Engineer: The target is a bacterial thioredoxin-like fold domain-containing protein: MTRIRLFTHPICQGCTEALALVEQLARSEPALEVEVISLATPRGRTMAQEAGVVVVPTLVVDGERFVGVPSWEELCTLVQRASRSGGAA

The starting minibinder is: GLSREEKIEKLKKIVRMLEDLLKNGGKIKSSEFPKKDVKLIERSFKTDKEAREAKEVAKEKIKELENS

A model of the two together, with the target as the first chain:
Amino acid sequence: MTRIRLFTHPICQGCTEALALVEQLARSEPALEVEVISLATPRGRTMAQEAGVVVVPTLVVDGERFVGVPSWEELCTLVQRASRSGGAA
Amino acid sequence: GLSREEKIEKLKKIVRMLEDLLKNGGKIKSSEFPKKDVKLIERSFKTDKEAREAKEVAKEKIKELENS
Repeated sequence: MTRIRLFTHPICQGCTEALALVEQLARSEPALEVEVISLATPRGRTMAQEAGVVVVPTLVVDGERFVGVPSWEELCTLVQRASRSGGAA
Repeated sequence: GLSREEKIEKLKKIVRMLEDLLKNGGKIKSSEFPKKDVKLIERSFKTDKEAREAKEVAKEKIKELENS
């Protein structure tokens, strides 16, 4: 199982686009789970602080990070790198 | 970016979406909102507690902007 954490906020520019991309990838990757974490909640703010996330949207996958809205190719690369380095830290 | 009035309007829209979410047990049923916005809100707030917290924060921000 690979989990993408997408950090968002309700008024965030680009967050709807980032969500659409990660959900599109998850439709073709059954082992991929998408967790949406909103900075509009105390839990989401705590998770962002612990992950060092200060800008939304930000994607975090097993220690790999992308700030902003990725292209499709950037998203696929992020997930592939996380899958390959899952045992290496 | 957004003018003060545009921020207020966006926040009021978010409050209405959260009210619908709470009324309908985690689903936004009103058809007035774009589907992409609905999906972001539904995916962001998984419990009534989170949705209520987000709603109160948005309302406080609206007050702040209206009084500045």

Analyst: All structures and binding effects here are computed, not measured, and may be mistaken.

Engineer: The first round changes the binder's second helix: Lys36 to Tyr and Leu40 to Gln. Lys36 rests on target Thr16, and Leu40 sits against target Thr8, Cys15, Thr16 and Leu19. Is the pair harmful or helpful?

Analyst: Very harmful, the predictions suggest, so the starting design remains the reference, our best so far. No reliable bound arrangement emerges. A polar amide may suit leucine's niche poorly, but this round cannot separate the two mutations.

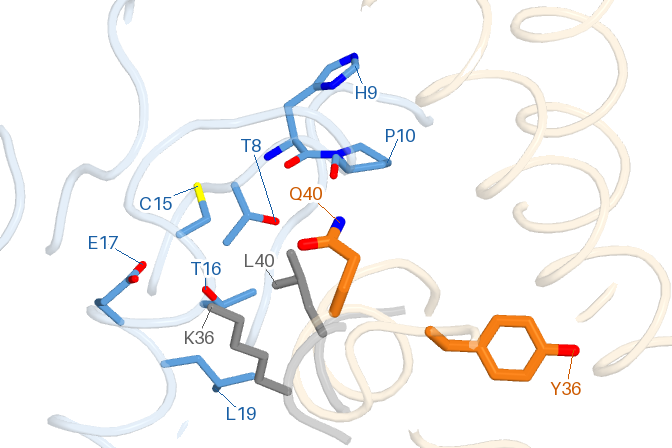
Leu40 to Gln and Lys36 to Tyr overlaid on the earlier pose, with old side chains gray, new ones orange, and target residues, including Thr8, Thr16 and Leu19, blue. Each close-up shows one of several predicted models, with close polar atoms joined by dashes; a bond that most other predictions lack is treated as absent in the text.

Engineer: Ala54, in the binder's third helix, only grazes target Ala40. Does Ala54 to Lys lose or gain affinity relative to the reference?

Analyst: It loses a great deal of predicted affinity, and the binder cannot be placed with confidence. There may be too little room here for a long, charged side chain.

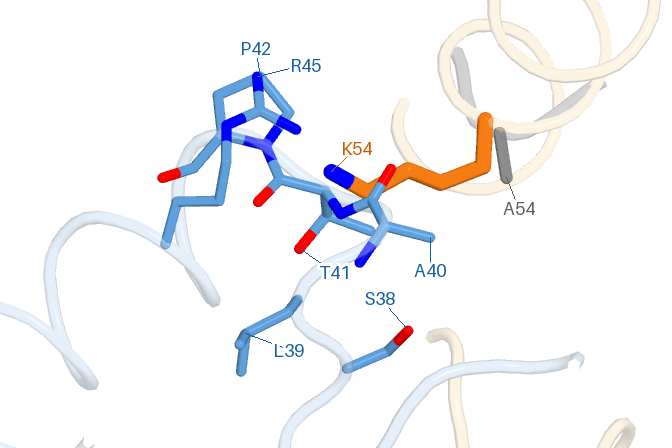
Ala54 to Lys overlaid on the earlier pose, near target Ala40, Thr41 and Pro42.

Engineer: Binder Leu40 to Ile alone alters the residue lying against target Thr8, Cys15, Thr16 and Leu19. Claim: variant and reference bind about equally. True or false?

Analyst: False; the variant is predicted to bind far worse, with no dependable pose. Isoleucine is just as greasy but branches closer to the backbone, so the site probably selects for shape too.

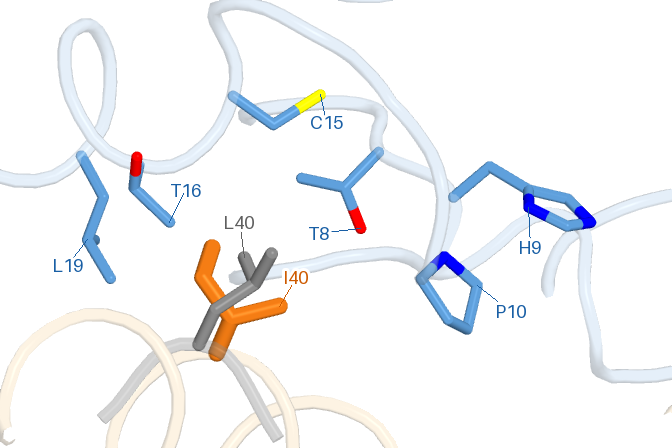
Leu40 to Ile, with target Thr8, Cys15, Thr16 and Leu19.

Engineer: Binder Asp37 to Glu comes with Leu40 to Pro. Asp37 just brushes target Thr16, which Leu40 also touches. Is the pair tolerated without loss of affinity?

Analyst: No, predicted affinity falls sharply, and the complex is uncertain. Proline lacks the backbone hydrogen that helices use for bonding and could distort the second helix, though its effect is not isolated.

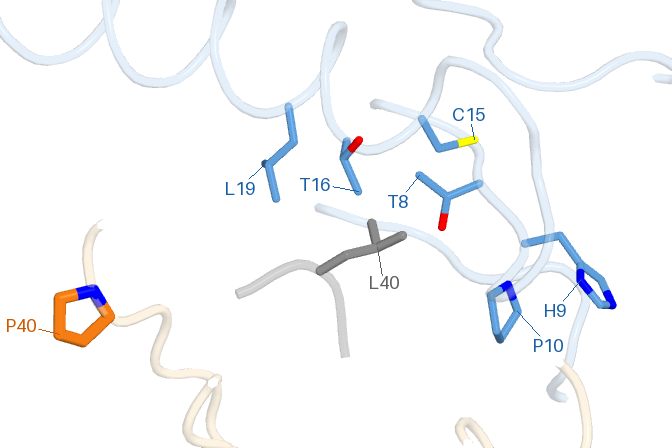
Leu40 to Pro overlaid on the earlier pose, near target Thr8, Thr16 and Leu19.

Engineer: Now binder Lys36 to Tyr comes alone, replacing the lysine on target Thr16. Harmful or helpful?

Analyst: Strongly harmful in the predictions, leaving no credible pose even with binder Leu40 intact. Target Glu17 is nearby, so a flexible, positive side chain plausibly fits better than a bulky neutral ring.

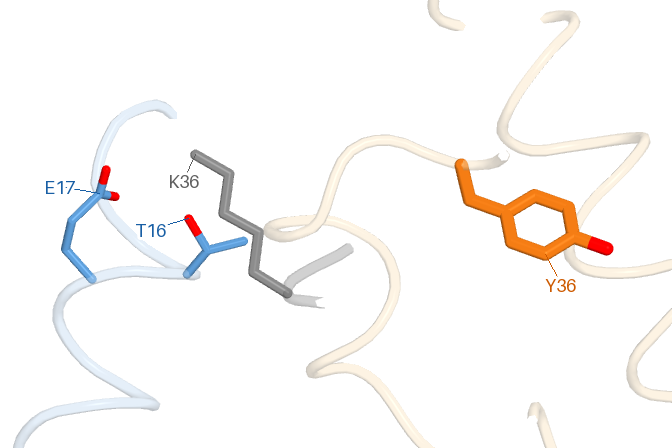
Lys36 to Tyr overlaid on the earlier pose, beside target Thr16 and Glu17.

Engineer: In the binder's first helix, Leu11 hardly reaches target Ile11. Does Leu11 to Tyr lose or gain affinity?

Analyst: It gains predicted affinity and becomes the reference. The tyrosine lies against both His9 and Ile11 of the target. Its larger ring seems to cover loop surface that leucine leaves open.

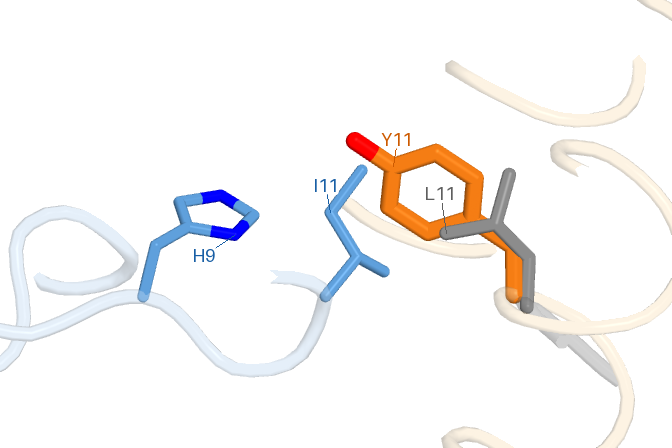
Leu11 to Tyr, with target His9 and Ile11.

Engineer: With Tyr11 carried forward, binder Leu40 touches target Thr8, Thr16 and Leu19. Claim: Leu40 to Gly leaves binding about equal. True or false?

Analyst: False; modelled binding is far weaker, and no trustworthy placement remains. Glycine removes the side chain and tends to loosen helices, and either could account for the loss.

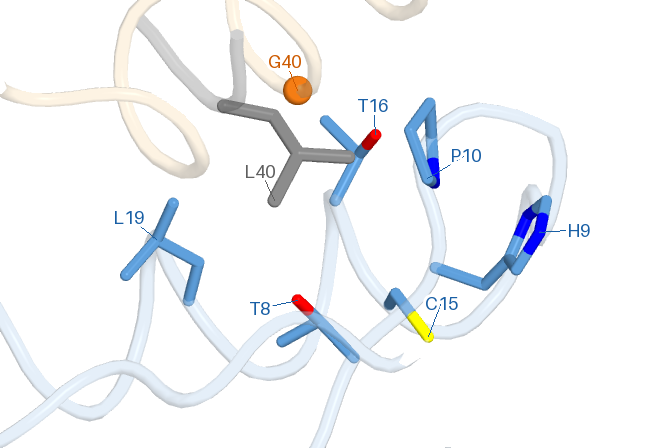
Leu40 to Gly, with target Thr8, Thr16 and Leu19.

Engineer: Ile14, in the binder's first helix, contacts target Pro10 and Ile11. Is Ile14 to Trp tolerated?

Analyst: No, much of the predicted affinity is lost. Tryptophan touches target Pro10 and Ala40, while binder Phe45 loses contact with those same residues. The big ring appears to crowd out a neighbour, and a new salt bridge from binder Glu50 to target Arg43 does not seem to compensate.

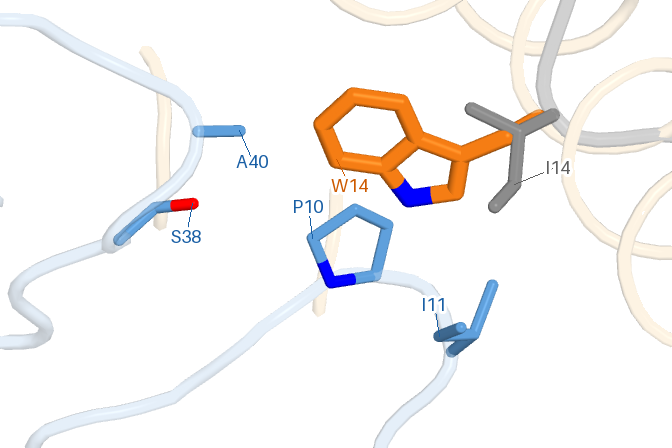
Ile14 to Trp, with target Pro10, Ile11, Ser38 and Ala40.

Engineer: Binder Ile14 to Phe and Lys36 to Tyr come together. The isoleucine meets target Pro10 and Ile11, and the lysine meets target Thr16. Harmful or helpful?

Analyst: Very harmful, as computed, with no convincing complex. Lys36 to Tyr is already damaging alone, so this says little about phenylalanine at binder position 14.

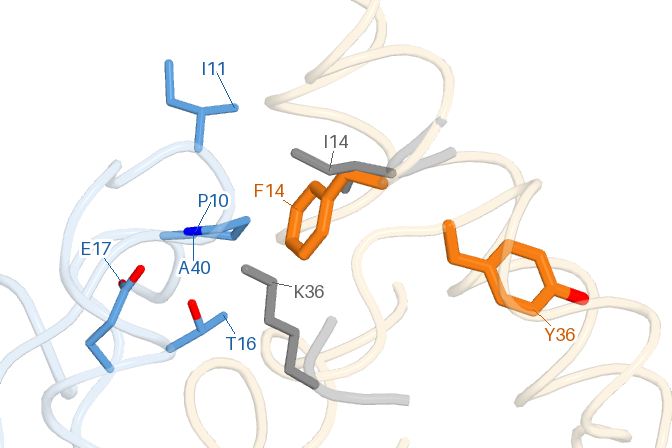
Ile14 to Phe and Lys36 to Tyr overlaid on the earlier pose, near target Pro10, Ile11, Thr16 and Glu17.

Engineer: Phe45, in a binder loop, covers target Pro10, Ser38, Ala40 and Thr41. Does Phe45 to Thr lose or gain affinity?

Analyst: It is predicted to lose heavily. Threonine keeps no steady hold on the target, although binder Ser44 now meets target Ser38. A small, polar side chain probably cannot replace the ring's nonpolar surface.

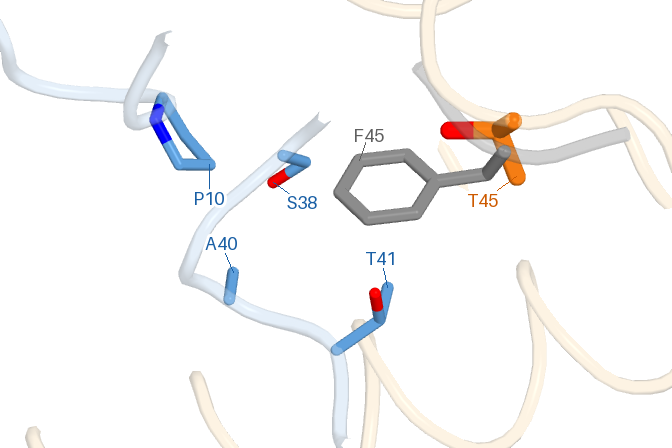
Phe45 to Thr, with target Pro10, Ser38, Ala40 and Thr41.

Engineer: Lys39, in the binder's second helix, lies along target Leu19 and Glu23, forming a salt bridge with the latter. Claim: the Lys39 to His variant binds about as well as the reference. True or false?

Analyst: False; it is expected to bind far worse, and its placement is unreliable. Histidine is shorter and mostly uncharged, so it likely cannot sustain the salt bridge.

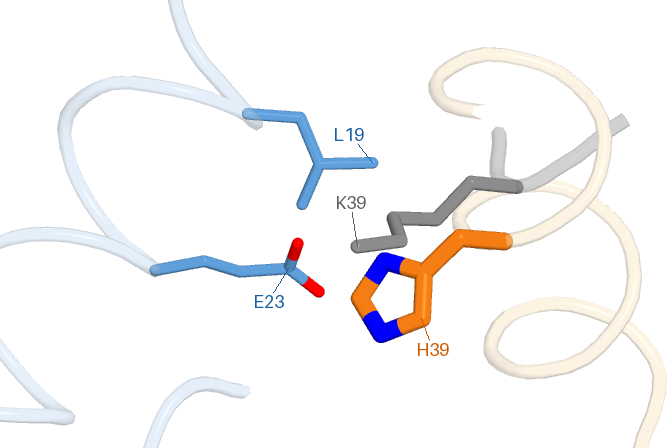
Lys39 to His overlaid on the earlier pose, beside target Leu19 and Glu23.

Engineer: Binder Phe45 to Asp replaces the ring over target Pro10, Ser38, Ala40 and Thr41. Is that tolerated?

Analyst: No, computed affinity drops steeply, without a clear bound pose. Burying a carboxylate against these uncharged residues would probably cost it water and offer little in return.

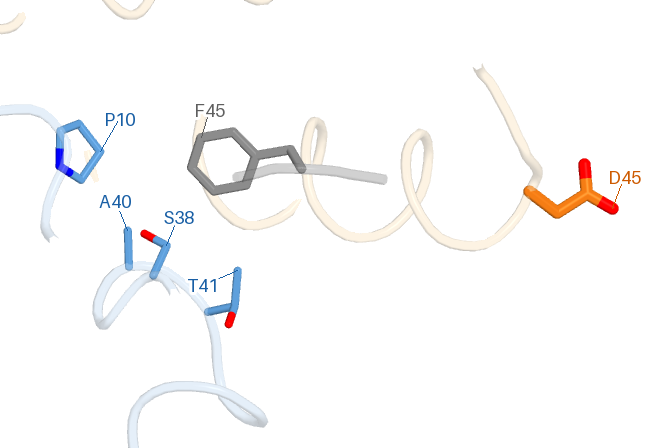
Phe45 to Asp overlaid on the earlier pose, near target Pro10, Ser38, Ala40 and Thr41.

Engineer: Next are binder Ile14 to Val and Lys39 to Arg. Ile14 touches target Pro10 and Ile11, while Lys39 touches target Leu19 and pairs with target Glu23. Harmful or helpful?

Analyst: Very helpful, the predictions suggest, and both enter the reference. Valine keeps only target Pro10, and arginine keeps lysine's partners, so the contacts do not explain the gain. Arginine might pair with glutamate more favorably, but neither mutation can take the credit alone.

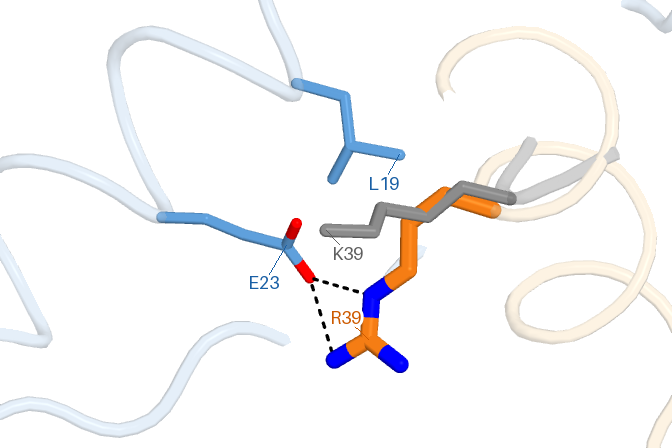
Lys39 to Arg, with target Leu19 and Glu23.

Engineer: In the binder's loops come Leu2 to Ser and Thr47 to Asn. Leu2 touches target Gln13, and Thr47 has no lasting target contact. Is affinity lost or gained?

Analyst: Neither, as predicted, so the reference stands. Neither new residue steadily engages the target. Binder Ile41 picks up target Pro10, and binder Lys46 picks up target Arg43. Meanwhile binder Arg39 leaves target Leu19, and binder Phe45 leaves target Pro10 and Ala40. These changes may offset each other.

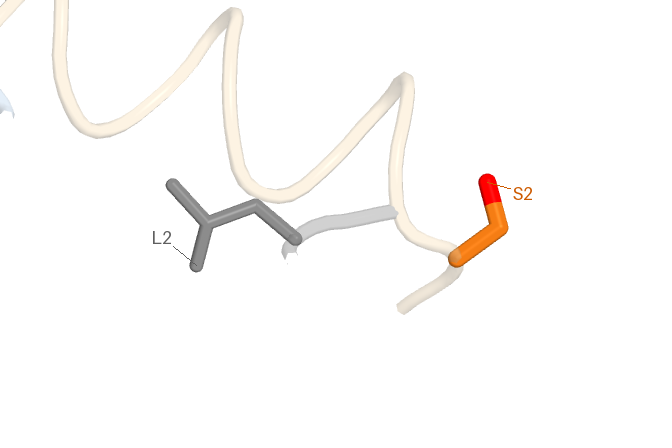
Leu2 to Ser, with the old binder overlaid on the new pose and no target residue close enough to draw.

Engineer: Take binder Phe45 to Ile with Lys46 to Gly. In the reference, Phe45 covers target Pro10, Ala40 and Thr41, and Lys46 hydrogen-bonds to the backbone of target Val36. Claim: binding stays about equal. True or false?

Analyst: True, about equal in the predictions, and the reference is unchanged. Isoleucine only skims target Ser38 and Thr41, and binder Arg39 loses its packing against target Leu19 and Glu23. However, binder Ile41 reaches target Pro10, and binder Ser44 reaches target Val36 and Ser38. Perhaps glycine lets the loop resettle while isoleucine keeps it nonpolar, but neither is isolated.

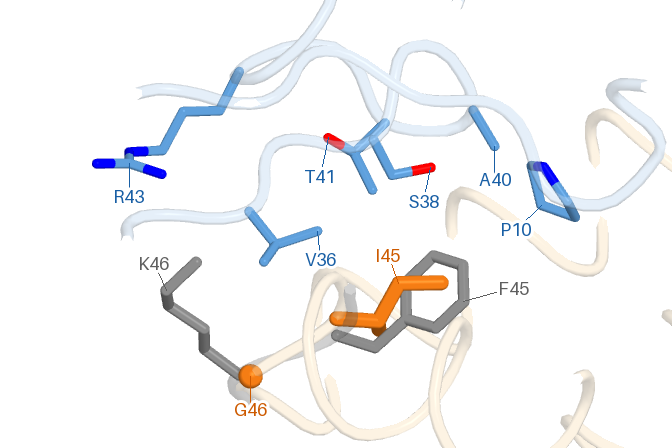
Phe45 to Ile and Lys46 to Gly, with target Pro10, Val36, Ser38 and Thr41.

Engineer: Binder Arg39 to Tyr replaces the partner of target Leu19 and Glu23, and Phe45 to Gln replaces the ring on target Pro10, Ala40 and Thr41. Is the pair tolerated?

Analyst: No, predicted affinity is far lower, and the binder shifts. Tyrosine keeps target Leu19 but has no salt bridge, while glutamine only brushes target Ser38 and Thr41. Losing the charge, the nonpolar cover, or both could be responsible.

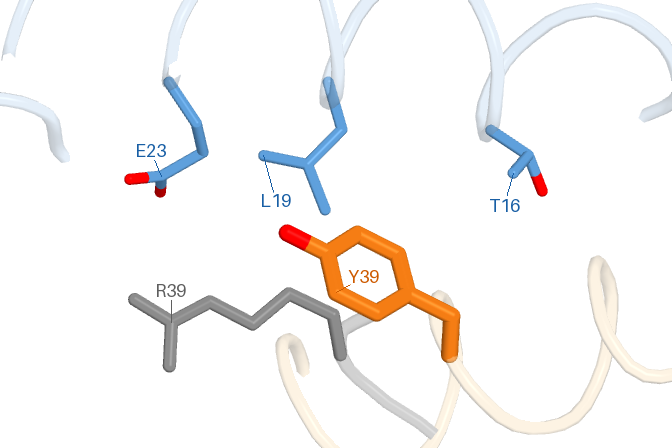
Arg39 to Tyr, with target Thr16, Leu19 and Glu23.

Engineer: Val57, in the binder's third helix, makes no consistent contact with the target. Is Val57 to Asp harmful or helpful?

Analyst: Helpful, as modelled, and it joins the reference. Aspartate touches target Ala40 and forms a salt bridge with target Arg45. Binder Arg43 also gains target Leu19, and binder Glu53 gains target Pro42. The new charge pair plausibly anchors the third helix.

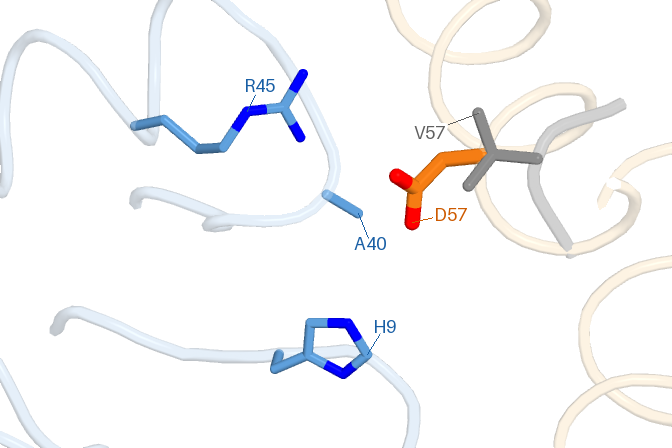
Val57 to Asp, with target His9, Ala40 and Arg45.

Engineer: Which design is best overall?

Analyst: The one carrying Leu11 to Tyr, Ile14 to Val, Lys39 to Arg and Val57 to Asp. It is predicted to bind far better than the start, with a confidently modelled interface. Its sequence is: GLSREEKIEKYKKVVRMLEDLLKNGGKIKSSEFPKKDVRLIERSFKTDKEAREAKEDAKEKIKELENS

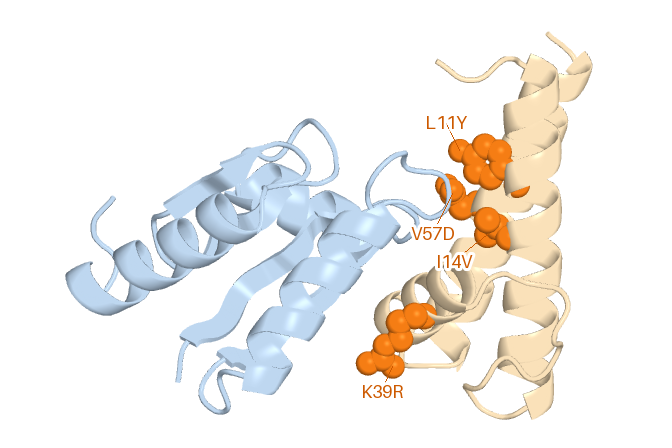
The whole final complex, with the target pale blue, the binder pale orange, and side chains that differ from the start as orange spheres.

Engineer: What does this target want from a binder?

Analyst: The predictions favor leucine at binder position 40, fitted against target Thr8, Thr16 and Leu19, with positive residues around it. In the final model, binder Lys36 pairs with target Glu17, and binder Arg39 and Arg43 pair with target Glu23. Binder Arg43 also hydrogen-bonds to the backbone of target Val34. At binder position 57 they favor a negative charge, facing target Arg45.

Over the target loop from His9 to Ile11, they favor binder Tyr11 and a modest nonpolar residue at binder position 14, where valine succeeds in company with Arg39. Binder position 45 does best kept nonpolar, with phenylalanine spanning target Pro10, Ser38, Ala40 and Thr41. Isoleucine matches it, but appears only alongside binder Gly46.

On the binder, the predictions argue against replacing Leu40, even with isoleucine, and against tyrosine at 36, losing the charge at 39, tryptophan at 14, polar residues at 45 and lysine at 54.